User: Here are a target, N-alpha-acetyltransferase 20 from Protostomia, and a 63-residue minibinder. How does the binder sit?

Target: MICSNLTMSHWPEYFQVAESPSGEIMGYIMGKAEGQGENWHGHITALTVSPNYRRLGLAAMLIEFLEKVSEKKQAYFVDLFVRVSNKVAIKMYQQLGYIVYRTVLEYYNGNPDEDAFDMRKALSRDVKKKSVIPLTHPVRPEEID

Starting binder: QFRIRSFKSAREMLEFMLKKAEKHDPKLARQLKKALRKLEKKNSGESVEIIFNFNGDKVRIIV

Predicted starting complex, target first:
Amino acid sequence: MICSNLTMSHWPEYFQVAESPSGEIMGYIMGKAEGQGENWHGHITALTVSPNYRRLGLAAMLIEFLEKVSEKKQAYFVDLFVRVSNKVAIKMYQQLGYIVYRTVLEYYNGNPDEDAFDMRKALSRDVKKKSVIPLTHPVRPEEID
Amino acid sequence: QFRIRSFKSAREMLEFMLKKAEKHDPKLARQLKKALRKLEKKNSGESVEIIFNFNGDKVRIIV
Repeated sequence: MICSNLTMSHWPEYFQVAESPSGEIMGYIMGKAEGQGENWHGHITALTVSPNYRRLGLAAMLIEFLEKVSEKKQAYFVDLFVRVSNKVAIKMYQQLGYIVYRTVLEYYNGNPDEDAFDMRKALSRDVKKKSVIPLTHPVRPEEID
Repeated sequence: QFRIRSFKSAREMLEFMLKKAEKHDPKLARQLKKALRKLEKKNSGESVEIIFNFNGDKVRIIV
């Protein structure tokens, strides 16, 4: 672990929980950094906001924090997977600057299986915005790198 | 006003959530206990699917 004089001795972290004054869980975010070369990116593994605390901008705050952590890690973009049927989440991510990069066929198991959108937002390191040029065809889950 | 708490790992975050759920949501607490046991048994390089309900929403996480 490397610390600098311009920051505290703590590294940015991908795991956050929002807690109400009474100690209730309002929402959380999990993430990670992964990939090699120009595929080095932040990934939103899970994001959930309690129905009781929606419309407070909490989801946007948690996502913004993960984006800032990913910037500090020199990532090129942030991505996530979302069910194609989840129109509310898709619209929320689009309002936050994410685009549909590709469709992942049958990513979610079920009866029936459901496709995912792989949504991306380029970070400042991706100067030419190469990471957010959509693919022209869908992919299978095993093709995801 | 709410508070944001940060953690270094999924395990530490889930442990914190368990402590809060034991107080406010016993059903969630039981599910988080299962998730933590599954994480403890996970082998290096292995992916583990964690499932729990959060306020009526089914949450599925691959760790």

Reply: All structures and binding effects here are computational predictions, with no experimental measurements behind them. The binder's first strand runs alongside a target strand, with backbone hydrogen bonds from R3, R5 and F7 to target E19, V17 and F15. Its first helix lays M13, F16 and M17 over a hydrophobic patch formed by target F15, V17, I25, Y28 and M30. Binder F2 reaches target M26, L58 and M61, while F54, on the second strand, rests against target I25, Y28 and T48.

User: Call the best binder so far the working design. Is my colleague right that the mutant with F7→H and S9→Q binds more poorly?

Reply: Yes, predicted binding is much poorer, so neither change is kept. Binder F7 lies against target F15 and V17, whereas loop residue S9 only grazes that F15. The mutant has no reliable pose. A polar histidine may suit this greasy surface badly, but the pair cannot separate the two effects.

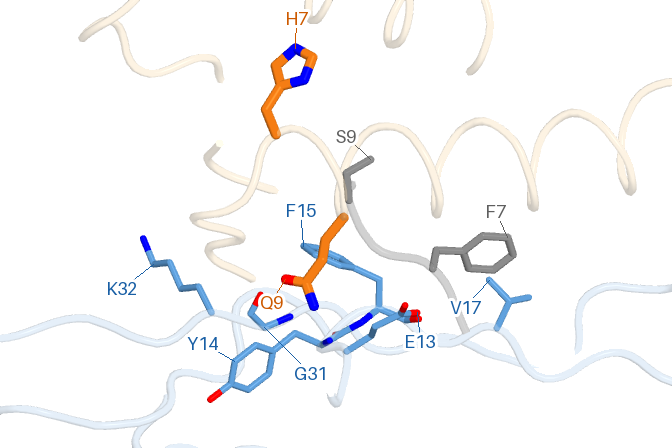
F7→H and S9→Q, laid onto the earlier pose near target F15 and V17, with old side chains gray, new ones orange and target residues blue. These views use one predicted model apiece and draw its polar contacts as dashes; the text follows the consensus of the predictions, so the two can differ.

User: Following Q1→M, how does the binder compare with the working design?

Reply: It is predicted to bind comparably, and Q1 stays. Either side chain at this loose end only brushes target P21, so methionine has little to bury. A hydrogen bond from binder S6 to target Q16 disappears at no evident cost.

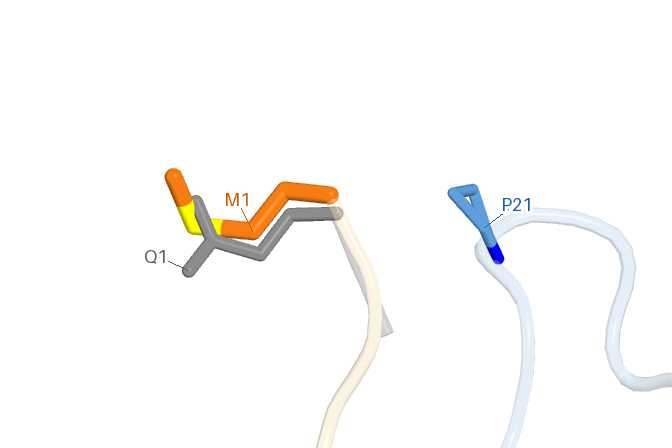
Q1→M beside target P21.

User: Is binding gained or reduced with F2→P?

Reply: Reduced, the prediction says, so F2 stays. Its ring, in the loop before the first strand, nestles against target M26, L58 and M61. The proline mutant cannot be placed with confidence. Proline is shorter and constrains the backbone, so it probably cannot fill that hydrophobic site.

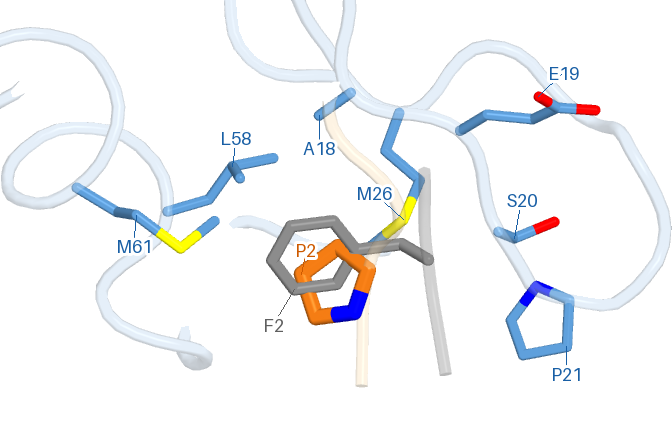
F2→P with target M26, L58 and M61.

User: Give a verdict on M13→Q with F54→L: tighter, looser or the same?

Reply: Looser, as modelled, and both are dropped. Binder M13 extends from the helix to target F15, V17, Y28 and M30, and F54 covers target I25, Y28 and T48. No dependable pose emerges. One change adds polarity and the other removes an aromatic ring, and either could disturb the packing.

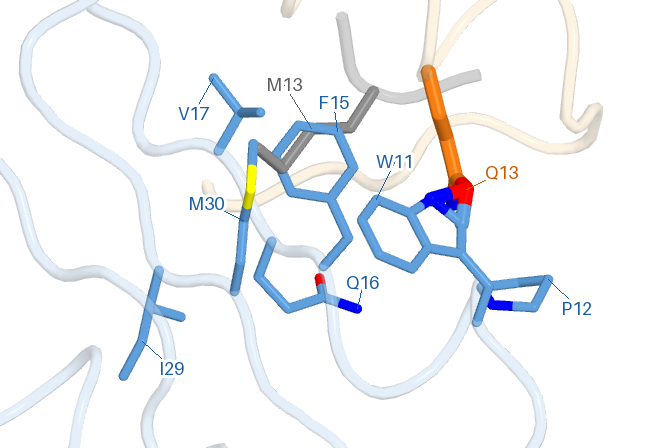
M13→Q, one of the two changes, with target F15, V17 and M30.

User: Explain what M17→Q does to binding.

Reply: It severely impairs predicted binding and is discarded. Binder M17 sits on the helix against target V17, I25 and Y28, and with glutamine the pose becomes uncertain. The side chains are similar in length, so the likely problem is burying an amide among largely nonpolar neighbors.

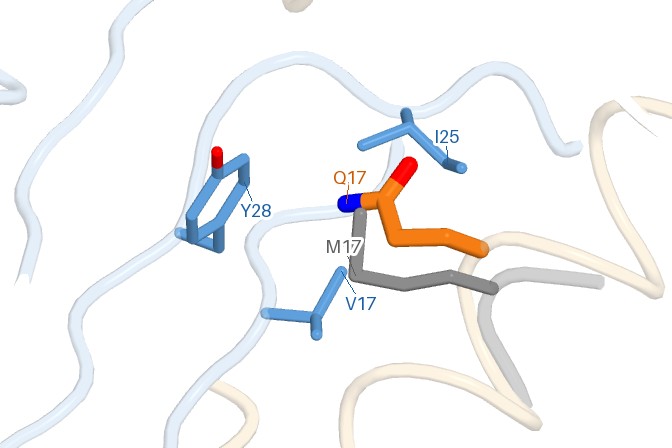
M17→Q, laid onto the earlier pose with target V17, I25 and Y28.

User: Might I4→H with F7→L make this a weaker binder?

Reply: Yes, a far weaker one by prediction, so the starting design stands. Both positions are on the pairing strand, where I4 touches target Q16 and A18, and F7 touches target F15 and V17. The mutant lacks a trustworthy pose. Poorer packing along the strand is plausible, though neither change can be singled out.

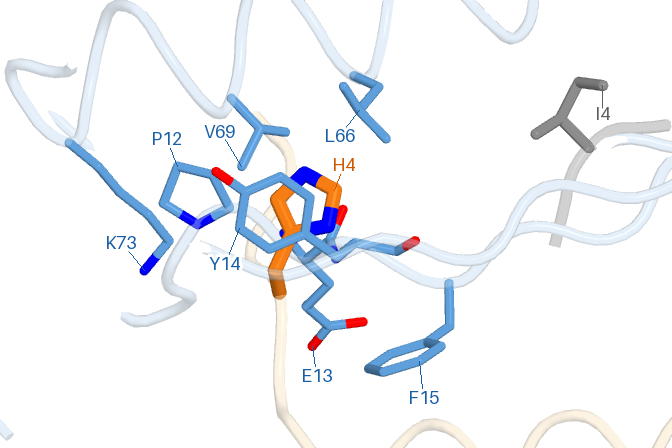
I4→H, one of the two changes, laid onto the earlier pose with target Y14, F15, L66 and V69.

User: My colleague thinks the R5→H mutant binds more poorly than the working design. Is that true?

Reply: No, it is predicted to bind more strongly, and it becomes the working design. On the first strand, binder R5 forms a backbone hydrogen bond with target V17 and a salt bridge with target E19. Histidine keeps the backbone bond and hydrogen-bonds to that glutamate instead. A shorter, less flexible side chain may be easier to fix in place, but the contacts alone do not explain the gain.

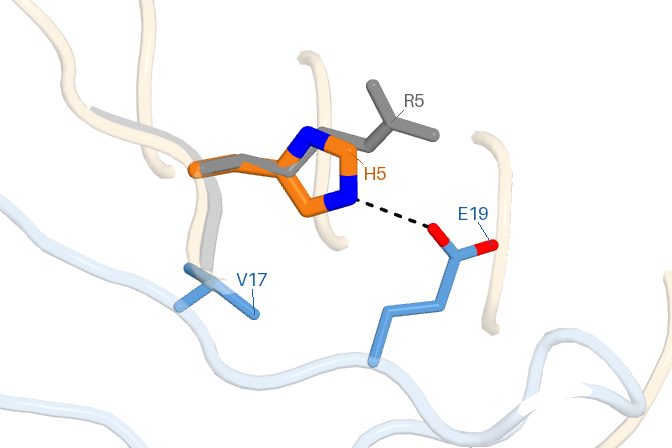
R5→H with target V17 and E19.

User: How does the binder compare after F7→L alone?

Reply: Its computed binding is much worse, and F7 stays. With the ring gone from target F15 and V17, no convincing pose is found. Leucine is also hydrophobic, which suggests that this spot needs phenylalanine's size or flat aromatic face. This change could by itself account for the earlier result with I4→H.

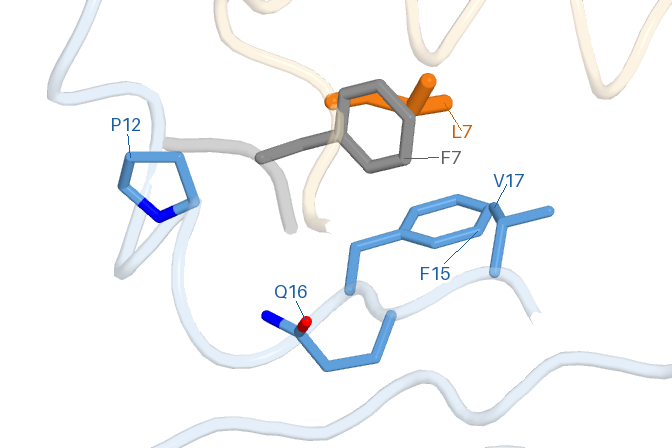
F7→L with target F15 and V17.

User: Does F52→V gain or reduce binding?

Reply: Neither; predicted binding is about level, and F52 is retained. On the second strand, F52 leans on target Y28, which valine hardly reaches. Meanwhile binder V59 picks up a contact with target T48. Either that compensates, or the ring contributes little.

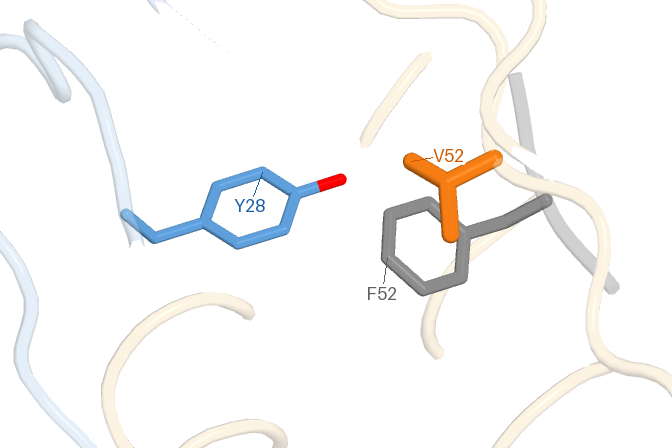
F52→V beside target Y28.

User: What is the verdict on F54→L by itself: tighter, looser or the same?

Reply: Looser in the prediction, so F54 remains. In the working design its ring spans target I25, Y28, T48 and S50, while leucine reaches only Y28 and T48. Binder I4 also loses target F65, and binder R60 comes near target R83, another positive charge. The broader ring probably helps seat the binder.

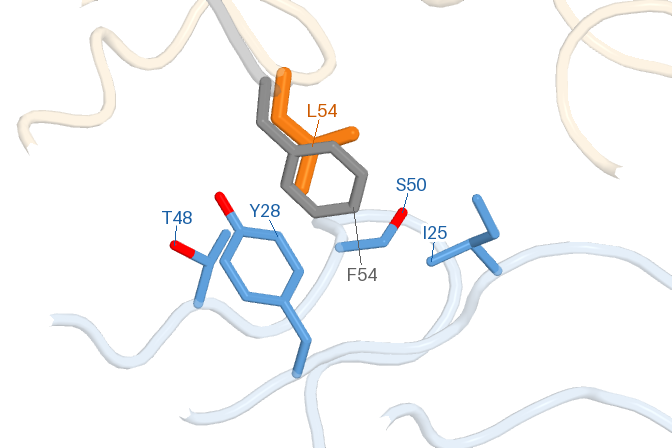
F54→L with target I25, Y28, T48 and S50.

User: Explain the effect of H5→W with M17→W.

Reply: Together they greatly impair predicted binding, and neither is adopted. Binder W5 keeps the hydrogen bonds to target V17 and E19, and lies against the glutamate. Binder W17 holds target I25 and reaches F15, but gives up V17 and Y28. The pose shifts: binder K20 gains a hydrogen bond to the target G23 backbone, while F7 loses its backbone bond to target F15 and M13 leaves target V17. Crowding by tryptophan at 17 is plausible, but is not isolated here.

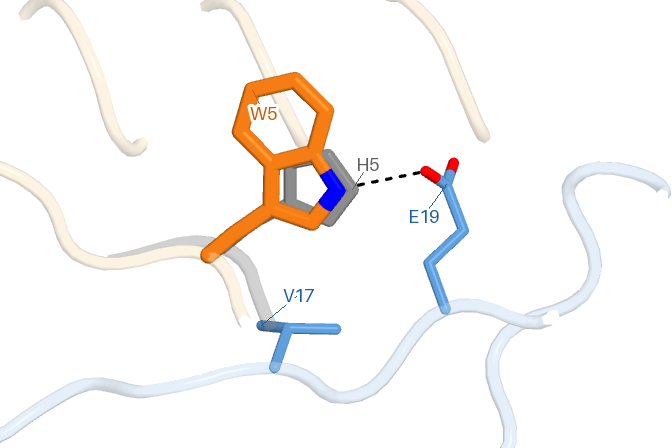
H5→W, one of the two changes, with target V17 and E19.

User: I wonder whether H5→W with H24→D makes a weaker binder.

Reply: Yes, it is expected to be weaker, and the working design is unchanged. W5 again preserves both hydrogen bonds. On the helix, binder H24 hydrogen-bonds to the backbone of target S22 and touches G23 and E24, whereas aspartate merely skims G23. Losing that hold and putting a negative charge near target E24 could explain the drop, though tryptophan may contribute.

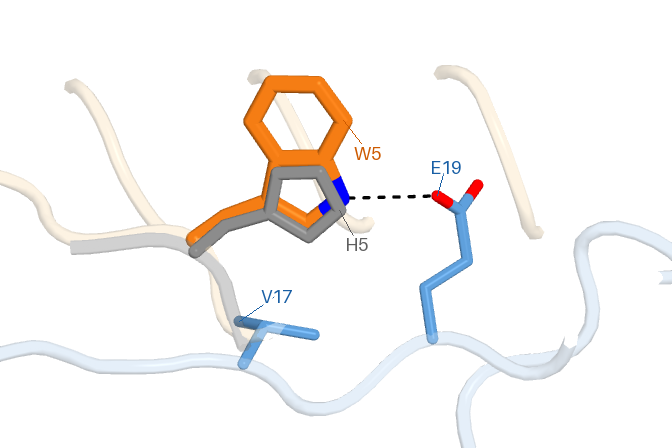
H5→W, which accompanies H24→D, with target V17 and E19.

User: Is my colleague right to expect poorer binding from I4→N with F52→N?

Reply: Yes, much poorer as computed, so both are set aside. In the working design, binder I4 contacts target Q16, A18, M61 and F65; asparagine keeps only Q16. Position 52 moves from target Y28 to L47 as the pose shifts. Binder I51 gains backbone hydrogen bonds with target Y28 and T48, but F7 loses its bond to target F15. Since valine is tolerated at 52, lost hydrophobic packing at 4 is a reasonable suspect, although asparagine at 52 could also be disruptive.

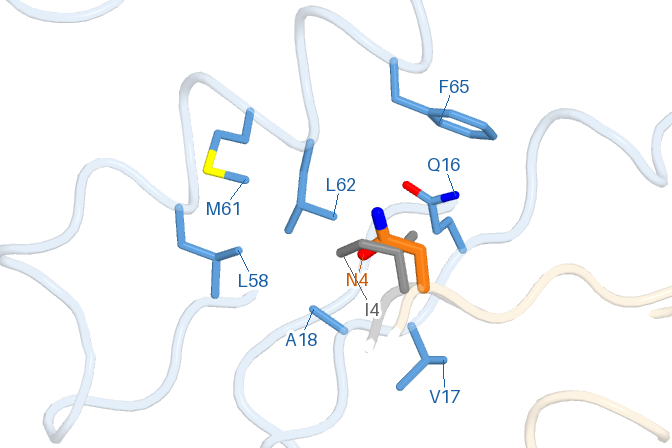
I4→N, one of the two changes, with target Q16, A18, M61 and F65.

User: Following H5→F and K8→L, how does the binder compare?

Reply: It is predicted to bind far worse, and neither change survives. Phenylalanine cannot supply the side-chain hydrogen bond that binder H5 makes to target E19. Loop residue K8 has only glancing contact with target H10 and F15 in this model. Without a credible pose for the mutant, the cause remains open.

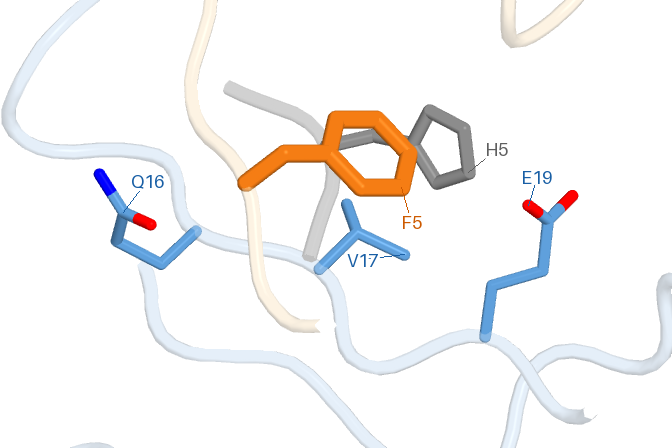
H5→F, one of the two changes, with target Q16, V17 and E19.

User: Is binding gained or reduced with N55→S and V59→K?

Reply: Gained, by a large predicted margin, and both join H5 in the working design. Binder loop position 55 trades contact with target P51 for S50. On the third strand, V59 touches target Y28, while K59 lies against target A46, presumably through its long hydrocarbon stem. Binder D57 gains a hydrogen bond to target T48, and F54 adds target M26. This edge of the binder seems to settle more snugly, but the credit belongs to the pair.

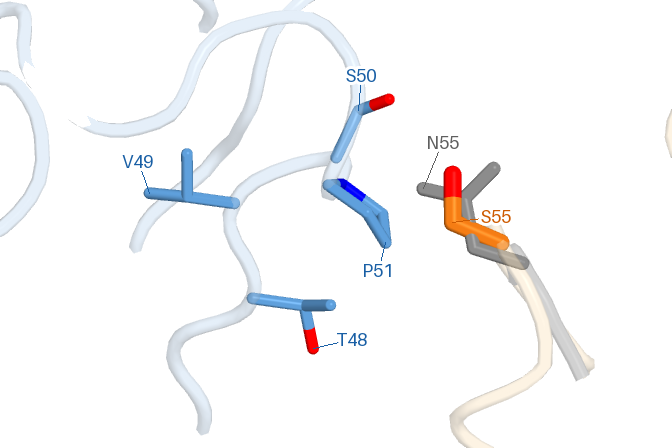
N55→S, which accompanies V59→K, with target T48, S50 and P51.

User: And F7→V with K8→L: tighter, looser or the same?

Reply: Much looser, by prediction, so both are rejected. Binder V7 keeps its backbone bond and contact with target F15 but no longer reaches V17. K8 rests on target E13 in the working design, whereas L8 only brushes target M8, S9, P12 and F15. Binder A10 and M13 also lose target F15, and a few new contacts elsewhere do not compensate. This fits a need for the ring at 7, though K8→L may share the blame.

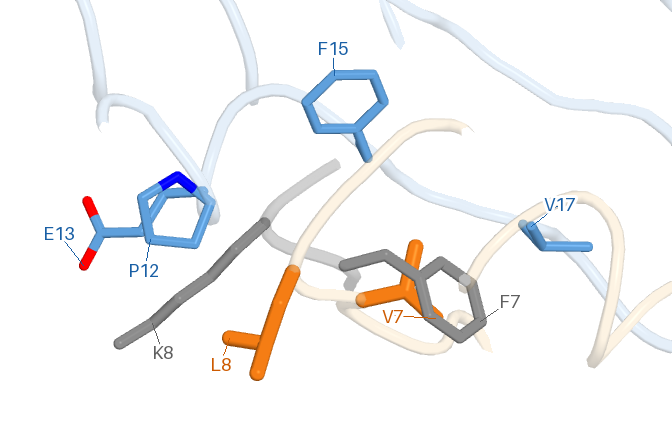
F7→V and K8→L with target P12, E13, F15 and V17.

User: Which design comes out best, and what does this target want?

Reply: The best carries R5→H, N55→S and V59→K. It has a confidently modelled interface and is predicted to bind far better than the start.

Final binder: QFRIHSFKSAREMLEFMLKKAEKHDPKLARQLKKALRKLEKKNSGESVEIIFNFSGDKKRIIV

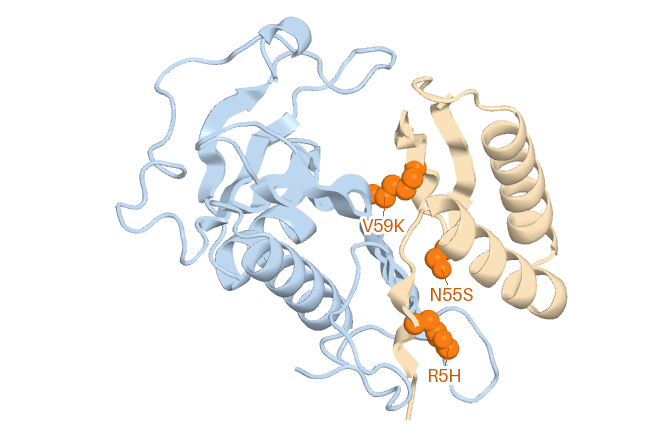
The whole final complex, with the target pale blue, the binder pale orange and side chains that differ from the start as orange spheres.

The predictions favor a strand paired with target F15, V17 and E19, surrounded by well-fitted hydrophobic side chains. Single changes support phenylalanine at binder positions 2, 7 and 54, methionine at 17, and histidine at 5 to hydrogen-bond with target E19. Serine at 55 and lysine at 59 are favored together, near target S50 and A46. Paired changes suggest, less firmly, keeping I4 and M13 nonpolar and H24 beside the target's S22 loop. Positions 1 and 52 tolerate methionine and valine, respectively.

The predictions argue against shrinking the rings at 2, 7 and 54, putting polar groups on the patch around target V17 and Y28, or assuming that a bulkier side chain will fit better.